The target is a LexA family protein from Ralstonia syzygii.

Target sequence: MNQKSLPLAGERSACPSFTDKQGQYLAFIWAYHLINGRAPAERDMQRFFGVTAPSVHHMVLNLERDGLLRRQAGIARSIELLVDHNCLPVLQPTQTVITSVLRY

Starting antibody Fv, numbered sequentially along each chain: VH: QVQLQQSAAELARPGASVKMSCKASGYTFAEHAMHWIKQRPGQGLEWIGYILLEYRFIEYNQKFRDKTTLTADKSSSTAYMQLSSLTSEDSAVYYCARNQPFIAGLAYWGQGTLVTVSA VL: QAVVTQESALTTSPGETVTLTCRSSTGAVTEDHQVNWVQEKPDHLFTGLIGGTSNRLPGVPARFSGSLIGDKAALTITGAQTEDEAIYFCALWEDGDLVFGGGTKLTVL

This is the structural model for those sequences.
């Protein structure tokens, strides 16, 4: 059962709903842009999340269908987020990145 | 003016662990990724990984994912790197370097921390 | 893992234009590599020059420029100065890892 995440720390009056998994992809896309100044390719998402190419592509289509991003089909790195970055969750550890401990 | 001040040199025995620090000033610490780079004499530079604290975004070079642990403390504006299970291959100078947002650049570097591992 | 190759040493004179190159063992260097250029001066003094292949980093003099030339990345110093004598490293993003070249020692006589 998928549960949509809402940003609790944000002050956005118009933040859209999305699932926890959708939120992680959106957060990655933003963080990648913040570091690199461009959108990730789908291969970058495969590597980060440790998932297959079809799984990433299905998620990208899902996000596009839900109005959370737009893109140009067949054009790499064309993803544009339609969600304000202040609505996005923090990235959560995955099995491929759990080797680190964050301390505040 | 951005400054990165790294902790003092470390002398350690094989099998031990060391944890070094990189204290940042002159910018909003959590909003910029911090990279770590290894330099061995005659071996050039090796990228270890980075941490972007604001989003809990951490990536490692595959070579170092079992050797290193990256952490950060927002309140002290300090990034940390721990090296575990030390061997002579870990003897090097280690640098922190701050990402330039939206450019994928290593703009500012710390002065380095020397780690010496000897039996 | 990719091997990134640079000239081991180059010599230039004040006022001359010099170009340092950076190539990858896996193929042509492209914008996807988001090339970095970094300067090391004596006593391990590192300064970032270029990120994202061609973007000058803060405080970097305009005489430094980054580009792609053929299958390689290039750092061009237009009007070299004596303080540009240093070691220059390039780095390429390859499959999620940042891979450094061996460095080029630039001598300015």
């Amino acid at each position: 059962m998928n549960q949509k995440s809402l940003p609790l720390a944000g002050e956005r009056s118009a933040c859209p709903s999305f699932t926890d998994k959708q939120g992680q992809y959106l957060a990655f896309i933003w963080a990648y842009h913040l570091i690199n100044g461009r959108a990730p390719a789908e291969r970058d998402m495969q590597r980060f999340f440790g998932v297959t190419a079809p799984s990433v592509h299905h998620m990208v289509l899902n996000l596009e269908r839900d109005g959370l991003l737009r893109r140009q089909a067949g054009i790499a790195r064309s993803i544009e987020l339609l969600v304000d970055h202040n609505c996005l969750p923090v990235l959560q550890p995955t099995q491929t990145v759990i080797t680190s401990v964050l301390r505040y | 003016q951005v400054q990165l001040q790294q902790s003092a040199a470390e002398l350690a025995r094989p099998g031990a662990s060391v944890k070094m620090s990189c204290k940042a000033s002159g910018y909003t610490f959590a909003e910029h990724a911090m990279h770590w780079i290894k330099q061995r004499p005659g071996q050039g530079l090796e990228w270890i990984g980075y941490i972007l604290l604001e989003y809990r975004f951490i990536e490692y070079n595959q070579k170092f994912r079992d050797k290193t642990t990256l952490t950060a403390d927002k309140s002290s504006s300090t990034a940390y790197m721990q090296l575990s299970s030390l061997t002579s291959e870990d003897s090097a100078v280690y640098y922190c370097a701050r990402n330039q947002p939206f450019i994928a650049g290593l703009a500012y570097w710390g002065q380095g921390t020397l780690v010496t591992v000897s039996a | 893992q990719a091997v990134v190759t640079q000239e081991s040493a180059l010599t230039t004179s004040p006022g001359e234009t010099v170009t340092l190159t950076c190539r990858s063992s896996t193929g042509a260097v492209t914008e996807d590599h988001q090339v970095n250029w970094v300067q090391e001066k004596p006593d391990h003094l590192f300064t970032g020059l270029i990120g994202g292949t061609s973007n000058r980093l803060p405080g970097v003099p305009a005489r430094f420029s980054g580009s792609l030339i053929g299958d390689k990345a290039a750092l061009t110093i237009t009007g070299a100065q004596t303080e540009d004598e240093a070691i220059y490293f390039c780095a390429l993003w390859e499959d999620g890892d940042l891979v450094f070249g061996g460095g080029t020692k630039l001598t300015v006589l």

All structures and binding outcomes here are computed predictions, not measurements.

Design 1, VL D32N, is predicted to leave binding about the same. VL D32 forms salt bridges with target R38 and R77. Neutral asparagine gives these up but hydrogen-bonds to R38 through both side chain and backbone, which may compensate. The parent sequence, meaning the best design so far, stays as it is.

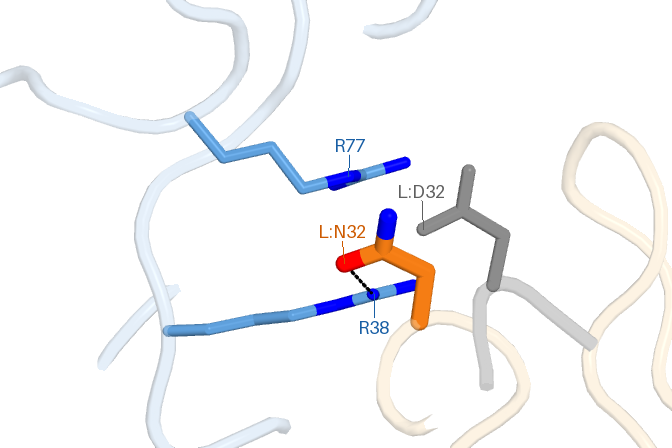
VL D32N beside target R38 and R77, with the old side chain gray, the new one orange and target residues blue. These views use one predicted model apiece and draw its polar contacts as dashes; the text follows the consensus of the predictions, so the two can differ.

Design 2, VH L53S + F102I + I103A with VL D95R, is strongly disfavored by the calculation. In the parent, VH L53 and I103 only graze the target, but VH F102 lies against target W30, H33, L34 and G37, and VL D95 pairs with target R43. Losing the ring and setting one arginine against another are both plausible costs, though the variant has no reliable pose to confirm either.

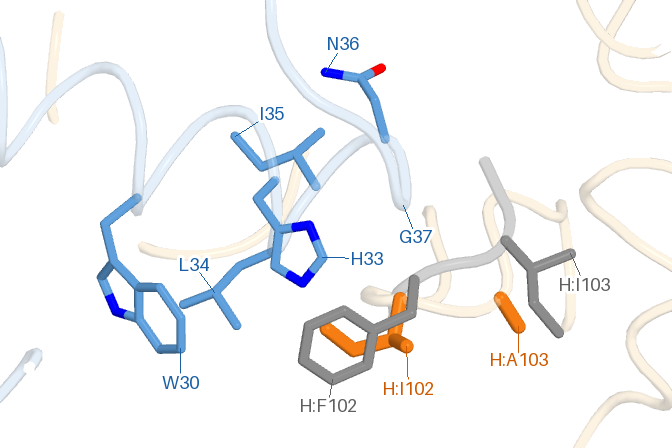
VH F102I + I103A near target W30 and H33 through G37.

Design 3 combines VH E31Y + A33F + Y55M + F57V and is predicted to diminish binding sharply. It removes two CDR-H2 rings: Y55, on target W30, and F57, among target F28, A31, I35, F48 and L91. It also adds bulk where VH A33 already meets target I35. The modelled complex is uncertain, and no one change can be blamed.

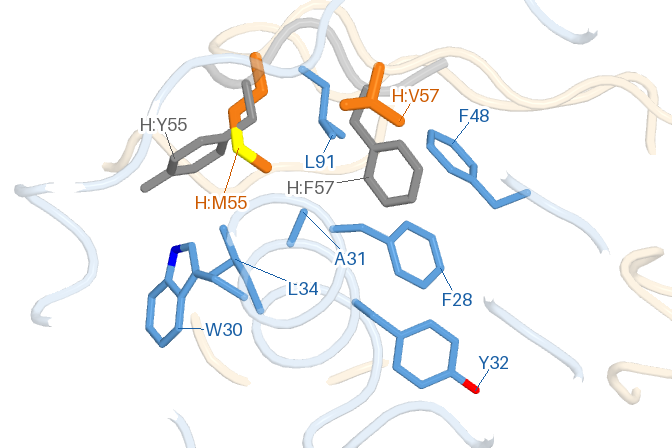
VH Y55M + F57V, overlaid on the parent pose, near target F28, W30, F48 and L91.

Design 4, VH L52M, is predicted to diminish binding greatly. The leucine nestles against A31, L34 and I35 on a target helix, whereas the methionine variant cannot be placed with confidence. Both side chains are hydrophobic, so the branched shape of leucine probably matters.

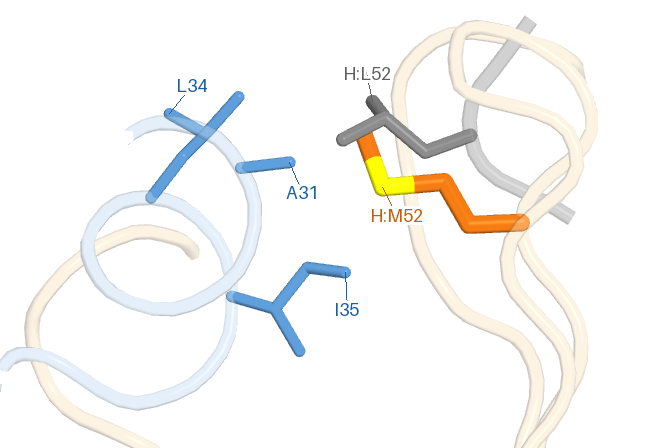
VH L52M beside target A31, L34 and I35.

In design 5, VH Y55L + R56P + E59Q + F102H is heavily disfavored by the calculation. Both rings that contact target W30, VH Y55 and F102, are replaced, as are VH R56, against target V90 and Y104, and VH E59, against target F48. Proline might also distort the loop where VH Y55 makes a backbone hydrogen bond to target L91. Without a dependable pose, these remain possibilities.

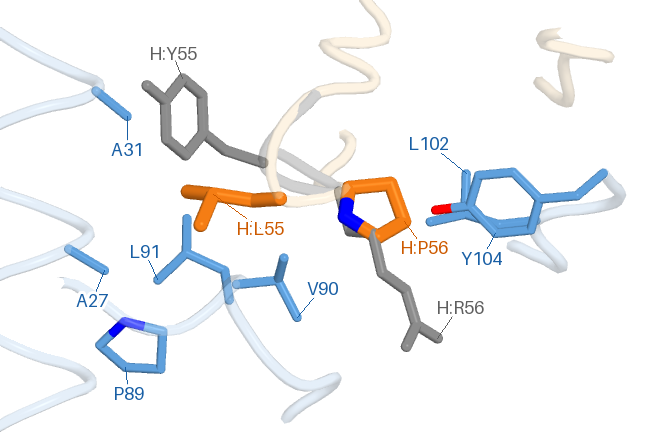
VH Y55L + R56P, overlaid on the parent pose, near target P89, V90, L91 and Y104.

Design 6, VH L53A, is predicted to boost binding. The leucine only brushes target L102, and the alanine makes no lasting contact, so the contacts do not explain the gain. This design becomes the parent sequence.

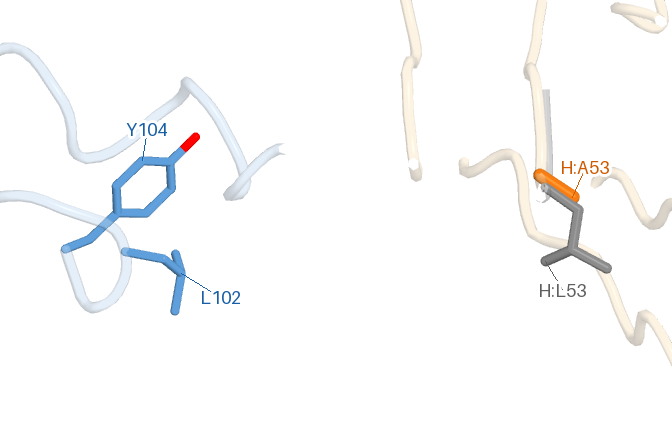
VH L53A near target L102 and Y104.

With design 7, VH Y55F, predicted binding is essentially unchanged. Removing the hydroxyl costs the hydrogen bond to target W30, and VH A104 loses contact with target N36. The ring still rests on W30, however, and the backbone still bonds to target L91. The hydroxyl therefore seems dispensable, although the parent keeps its tyrosine.

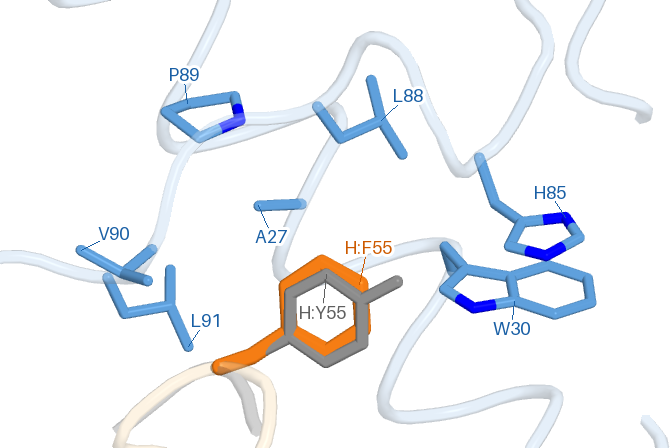
VH Y55F among target W30, H85 and L88 through L91.

Design 8, VH F102V, is strongly disfavored by the calculation. Of the target residues that phenylalanine covers, W30, H33, L34 and G37, valine reaches only G37, and the backbone hydrogen bond to L34 disappears. VH Y55 picks up a contact with target L34, but this apparently cannot replace the broad ring in CDR-H3.

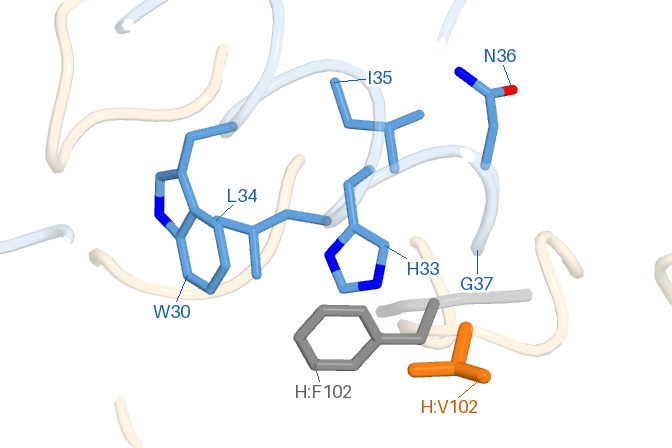
VH F102V beside target W30, H33, L34 and G37.

Design 9, VH Y50D + I58V + F102Y with VL G96I, is predicted to diminish binding severely. VH Y50 normally lies against target I35, a nonpolar partner ill suited to aspartate. VH I58 and VL G96 sit at the margins, near target F48 and R47 respectively. With several changes and no trustworthy pose, we cannot tell whether tyrosine alone would serve at VH 102.

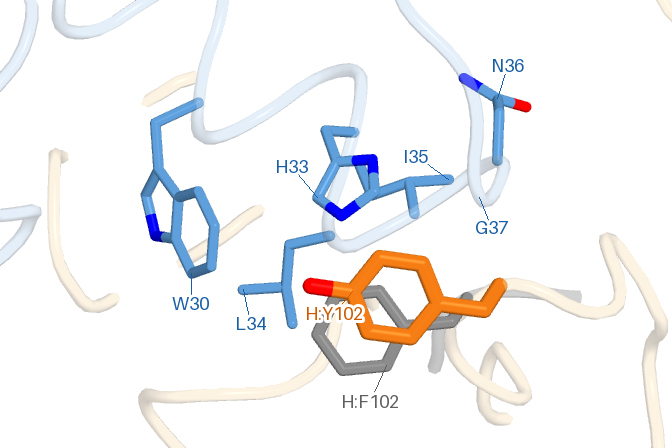
VH F102Y, overlaid on the parent pose, near target W30, H33, L34 and G37.

For design 10, VH N99Y, the calculation strongly disfavors the change. The asparagine touches target I35 and hydrogen-bonds to its backbone. No convincing complex emerges with tyrosine, which is probably too large for this spot and cannot reproduce the reach of the short amide.

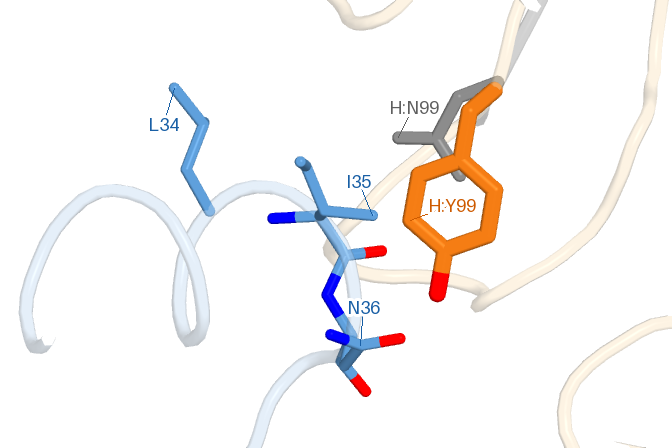
VH N99Y, overlaid on the parent pose, near target L34, I35 and N36.

Design 11, VH F102N, is predicted to diminish binding by a wide margin. Asparagine keeps the backbone hydrogen bond to target L34 but none of the ring's packing. Nearby, VH Y55 gains contact with target L34 while VH L52 loses it, and VH A104 leaves target N36. Valine and asparagine thus both fare badly, one without the backbone bond and one with it, which points to the ring's coverage as the important feature.

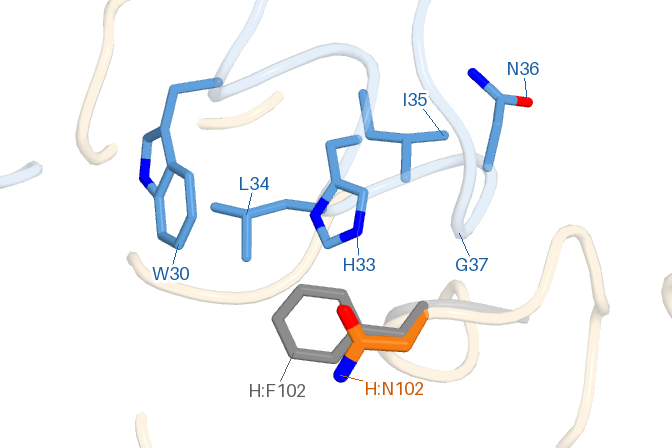
VH F102N beside target W30, H33, L34 and G37.

Design 12, VH R56N, is favored by the calculation. In the current parent the arginine leans on target V90; the asparagine instead hydrogen-bonds to the backbone of target L91. Since VH Y55 already bonds to that residue, the short amide may fasten CDR-H2 more securely to this target loop. The change joins VH L53A in the parent sequence.

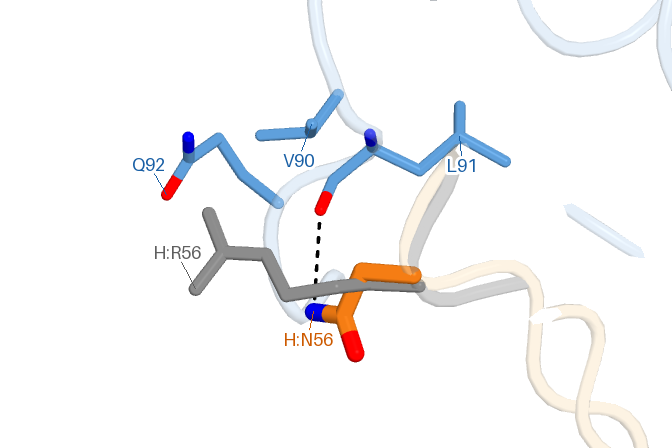
VH R56N beside target V90, L91 and Q92.

Design 13, VL E31D, has no appreciable effect on predicted binding. The glutamate now makes only glancing contact with target R38, and the shorter aspartate does likewise with the same charge. The change is not carried forward.

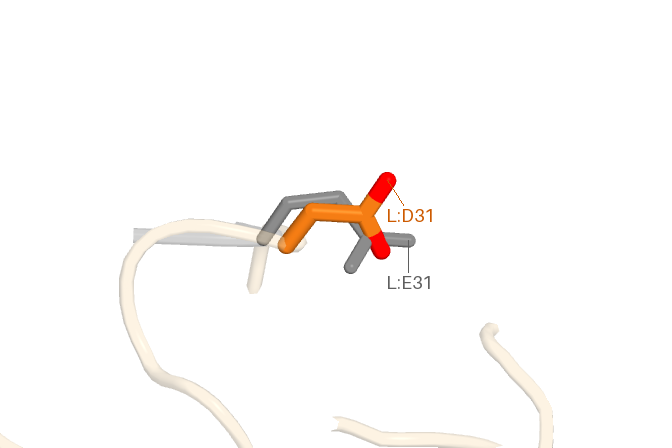
VL E31D, with no target residue close enough to be drawn.

Design 14, VH Y50F + L52T + P101Y with VL D32W, is heavily disfavored by the calculation. VH Y50 and L52 both contact target I35, and threonine offers less nonpolar surface than leucine. Large rings also replace VH P101, at the edge of target L34, and VL D32, which pairs with target R38 and R77. The pose is too uncertain to separate these effects.

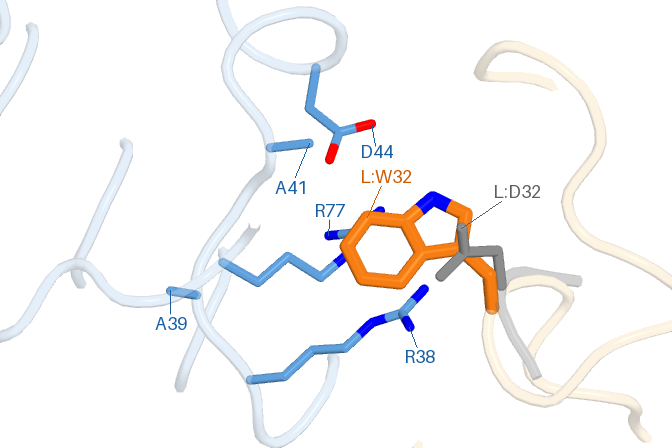
VL D32W, overlaid on the parent pose, near target R38, D44 and R77.

In design 15, VH E31W + F57I + P101L with VL Q34N is predicted to diminish binding greatly. VH E31 and P101 merely skirt target L34, but VH F57 occupies the hydrophobic patch around target F28 and F48, and VL Q34 hydrogen-bonds to target R38 and the N36 backbone. Isoleucine may fit the patch poorly, or asparagine may fall short of those partners; there is no reliable structure to decide.

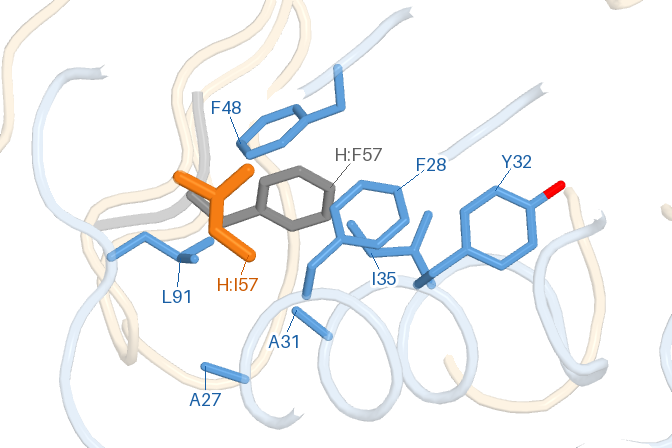
VH F57I, overlaid on the parent pose, near target F28, A31, I35, F48 and L91.

Design 16, VH Y50F + L52P + I103V with VL E31P, is strongly disfavored by the calculation. VH I103 and VL E31 are peripheral, whereas VH Y50 and L52 both meet target I35. The variant's placement is doubtful, and the cause cannot be isolated. Still, proline at VH 52 removes the leucine and constrains the backbone, a likely cost given the result for VH L52M alone.

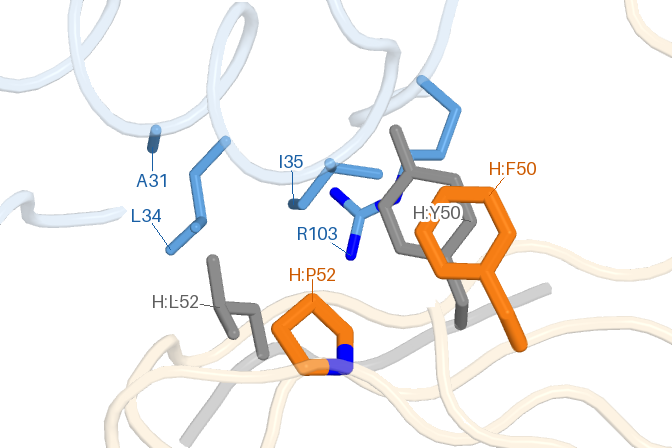
VH L52P + Y50F near target A31, L34 and I35.

Design 17, VH F57L + P101Q + A104S + A107D, is predicted to boost binding. VH L57 retains the contacts with target F28, A31, F48 and L91, giving up I35, and VH Q101 settles against target L34, which proline only grazed. VH S104 touches target N36 more lightly than alanine did, and VH D107 makes no persistent contact.

Elsewhere, VH Y55 gains contact with target A31, VH N99 stops packing against target I35, and VL Q34 shifts its hydrogen bond from the backbone of target N36 to the side chain. No single change can take the credit, and all four are carried forward.

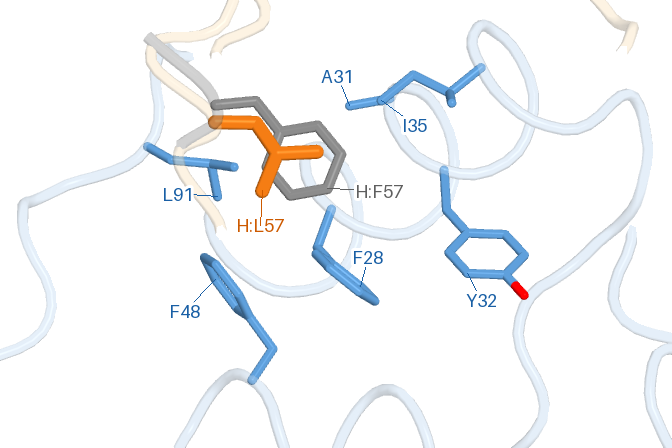
VH F57L among target F28, A31, I35, F48 and L91.

Design 17 is the best overall. It carries VH L53A + R56N + F57L + P101Q + A104S + A107D, has a confidently modelled interface, and is predicted to bind far better than the starting antibody.

Final sequence: VH: QVQLQQSAAELARPGASVKMSCKASGYTFAEHAMHWIKQRPGQGLEWIGYILAEYNLIEYNQKFRDKTTLTADKSSSTAYMQLSSLTSEDSAVYYCARNQQFISGLDYWGQGTLVTVSA VL: QAVVTQESALTTSPGETVTLTCRSSTGAVTEDHQVNWVQEKPDHLFTGLIGGTSNRLPGVPARFSGSLIGDKAALTITGAQTEDEAIYFCALWEDGDLVFGGGTKLTVL

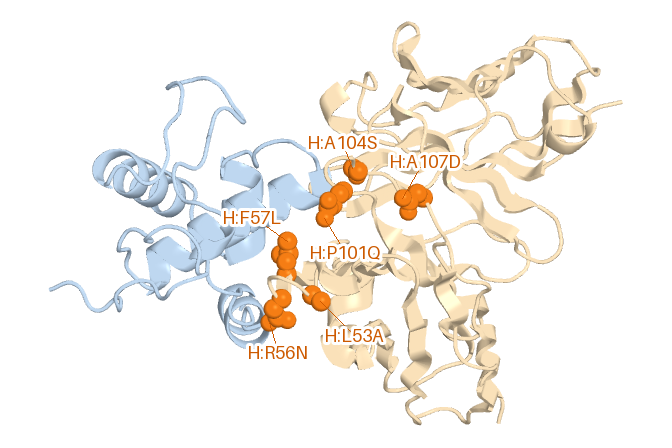
The final complex, with the target pale blue, the binder pale orange and side chains that differ from the start as orange spheres.

For this target, the predictions favor close nonpolar packing around its helical residues W30 to I35. That means a branched leucine at VH 52 and a broad phenylalanine ring at VH 102, with VH A33 and Y50 retained against target I35. VH 55 accepts either tyrosine or phenylalanine on target W30. At VH 57, phenylalanine or, in the final combination, leucine covers target F28, F48 and L91.

Around this core, the predictions favor short amides that reach the target backbone, VH N99 to I35 and VH N56 to L91, and a small alanine at VH 53. VL supplies the polar side of the interface, with Q34 bonding to target N36 and R38, D32 to target R38, and D95 to target R43 and R47. Charge appears optional at VL 32, where asparagine does about as well.

The clearest changes to avoid are shrinking VH F102, putting a bulky ring at VH 99, and replacing VH L52, even with something as similar as methionine. Most designs that alter several interface positions at once are also strongly disfavored, so the predictions argue for preserving these anchors while adjusting their neighbors.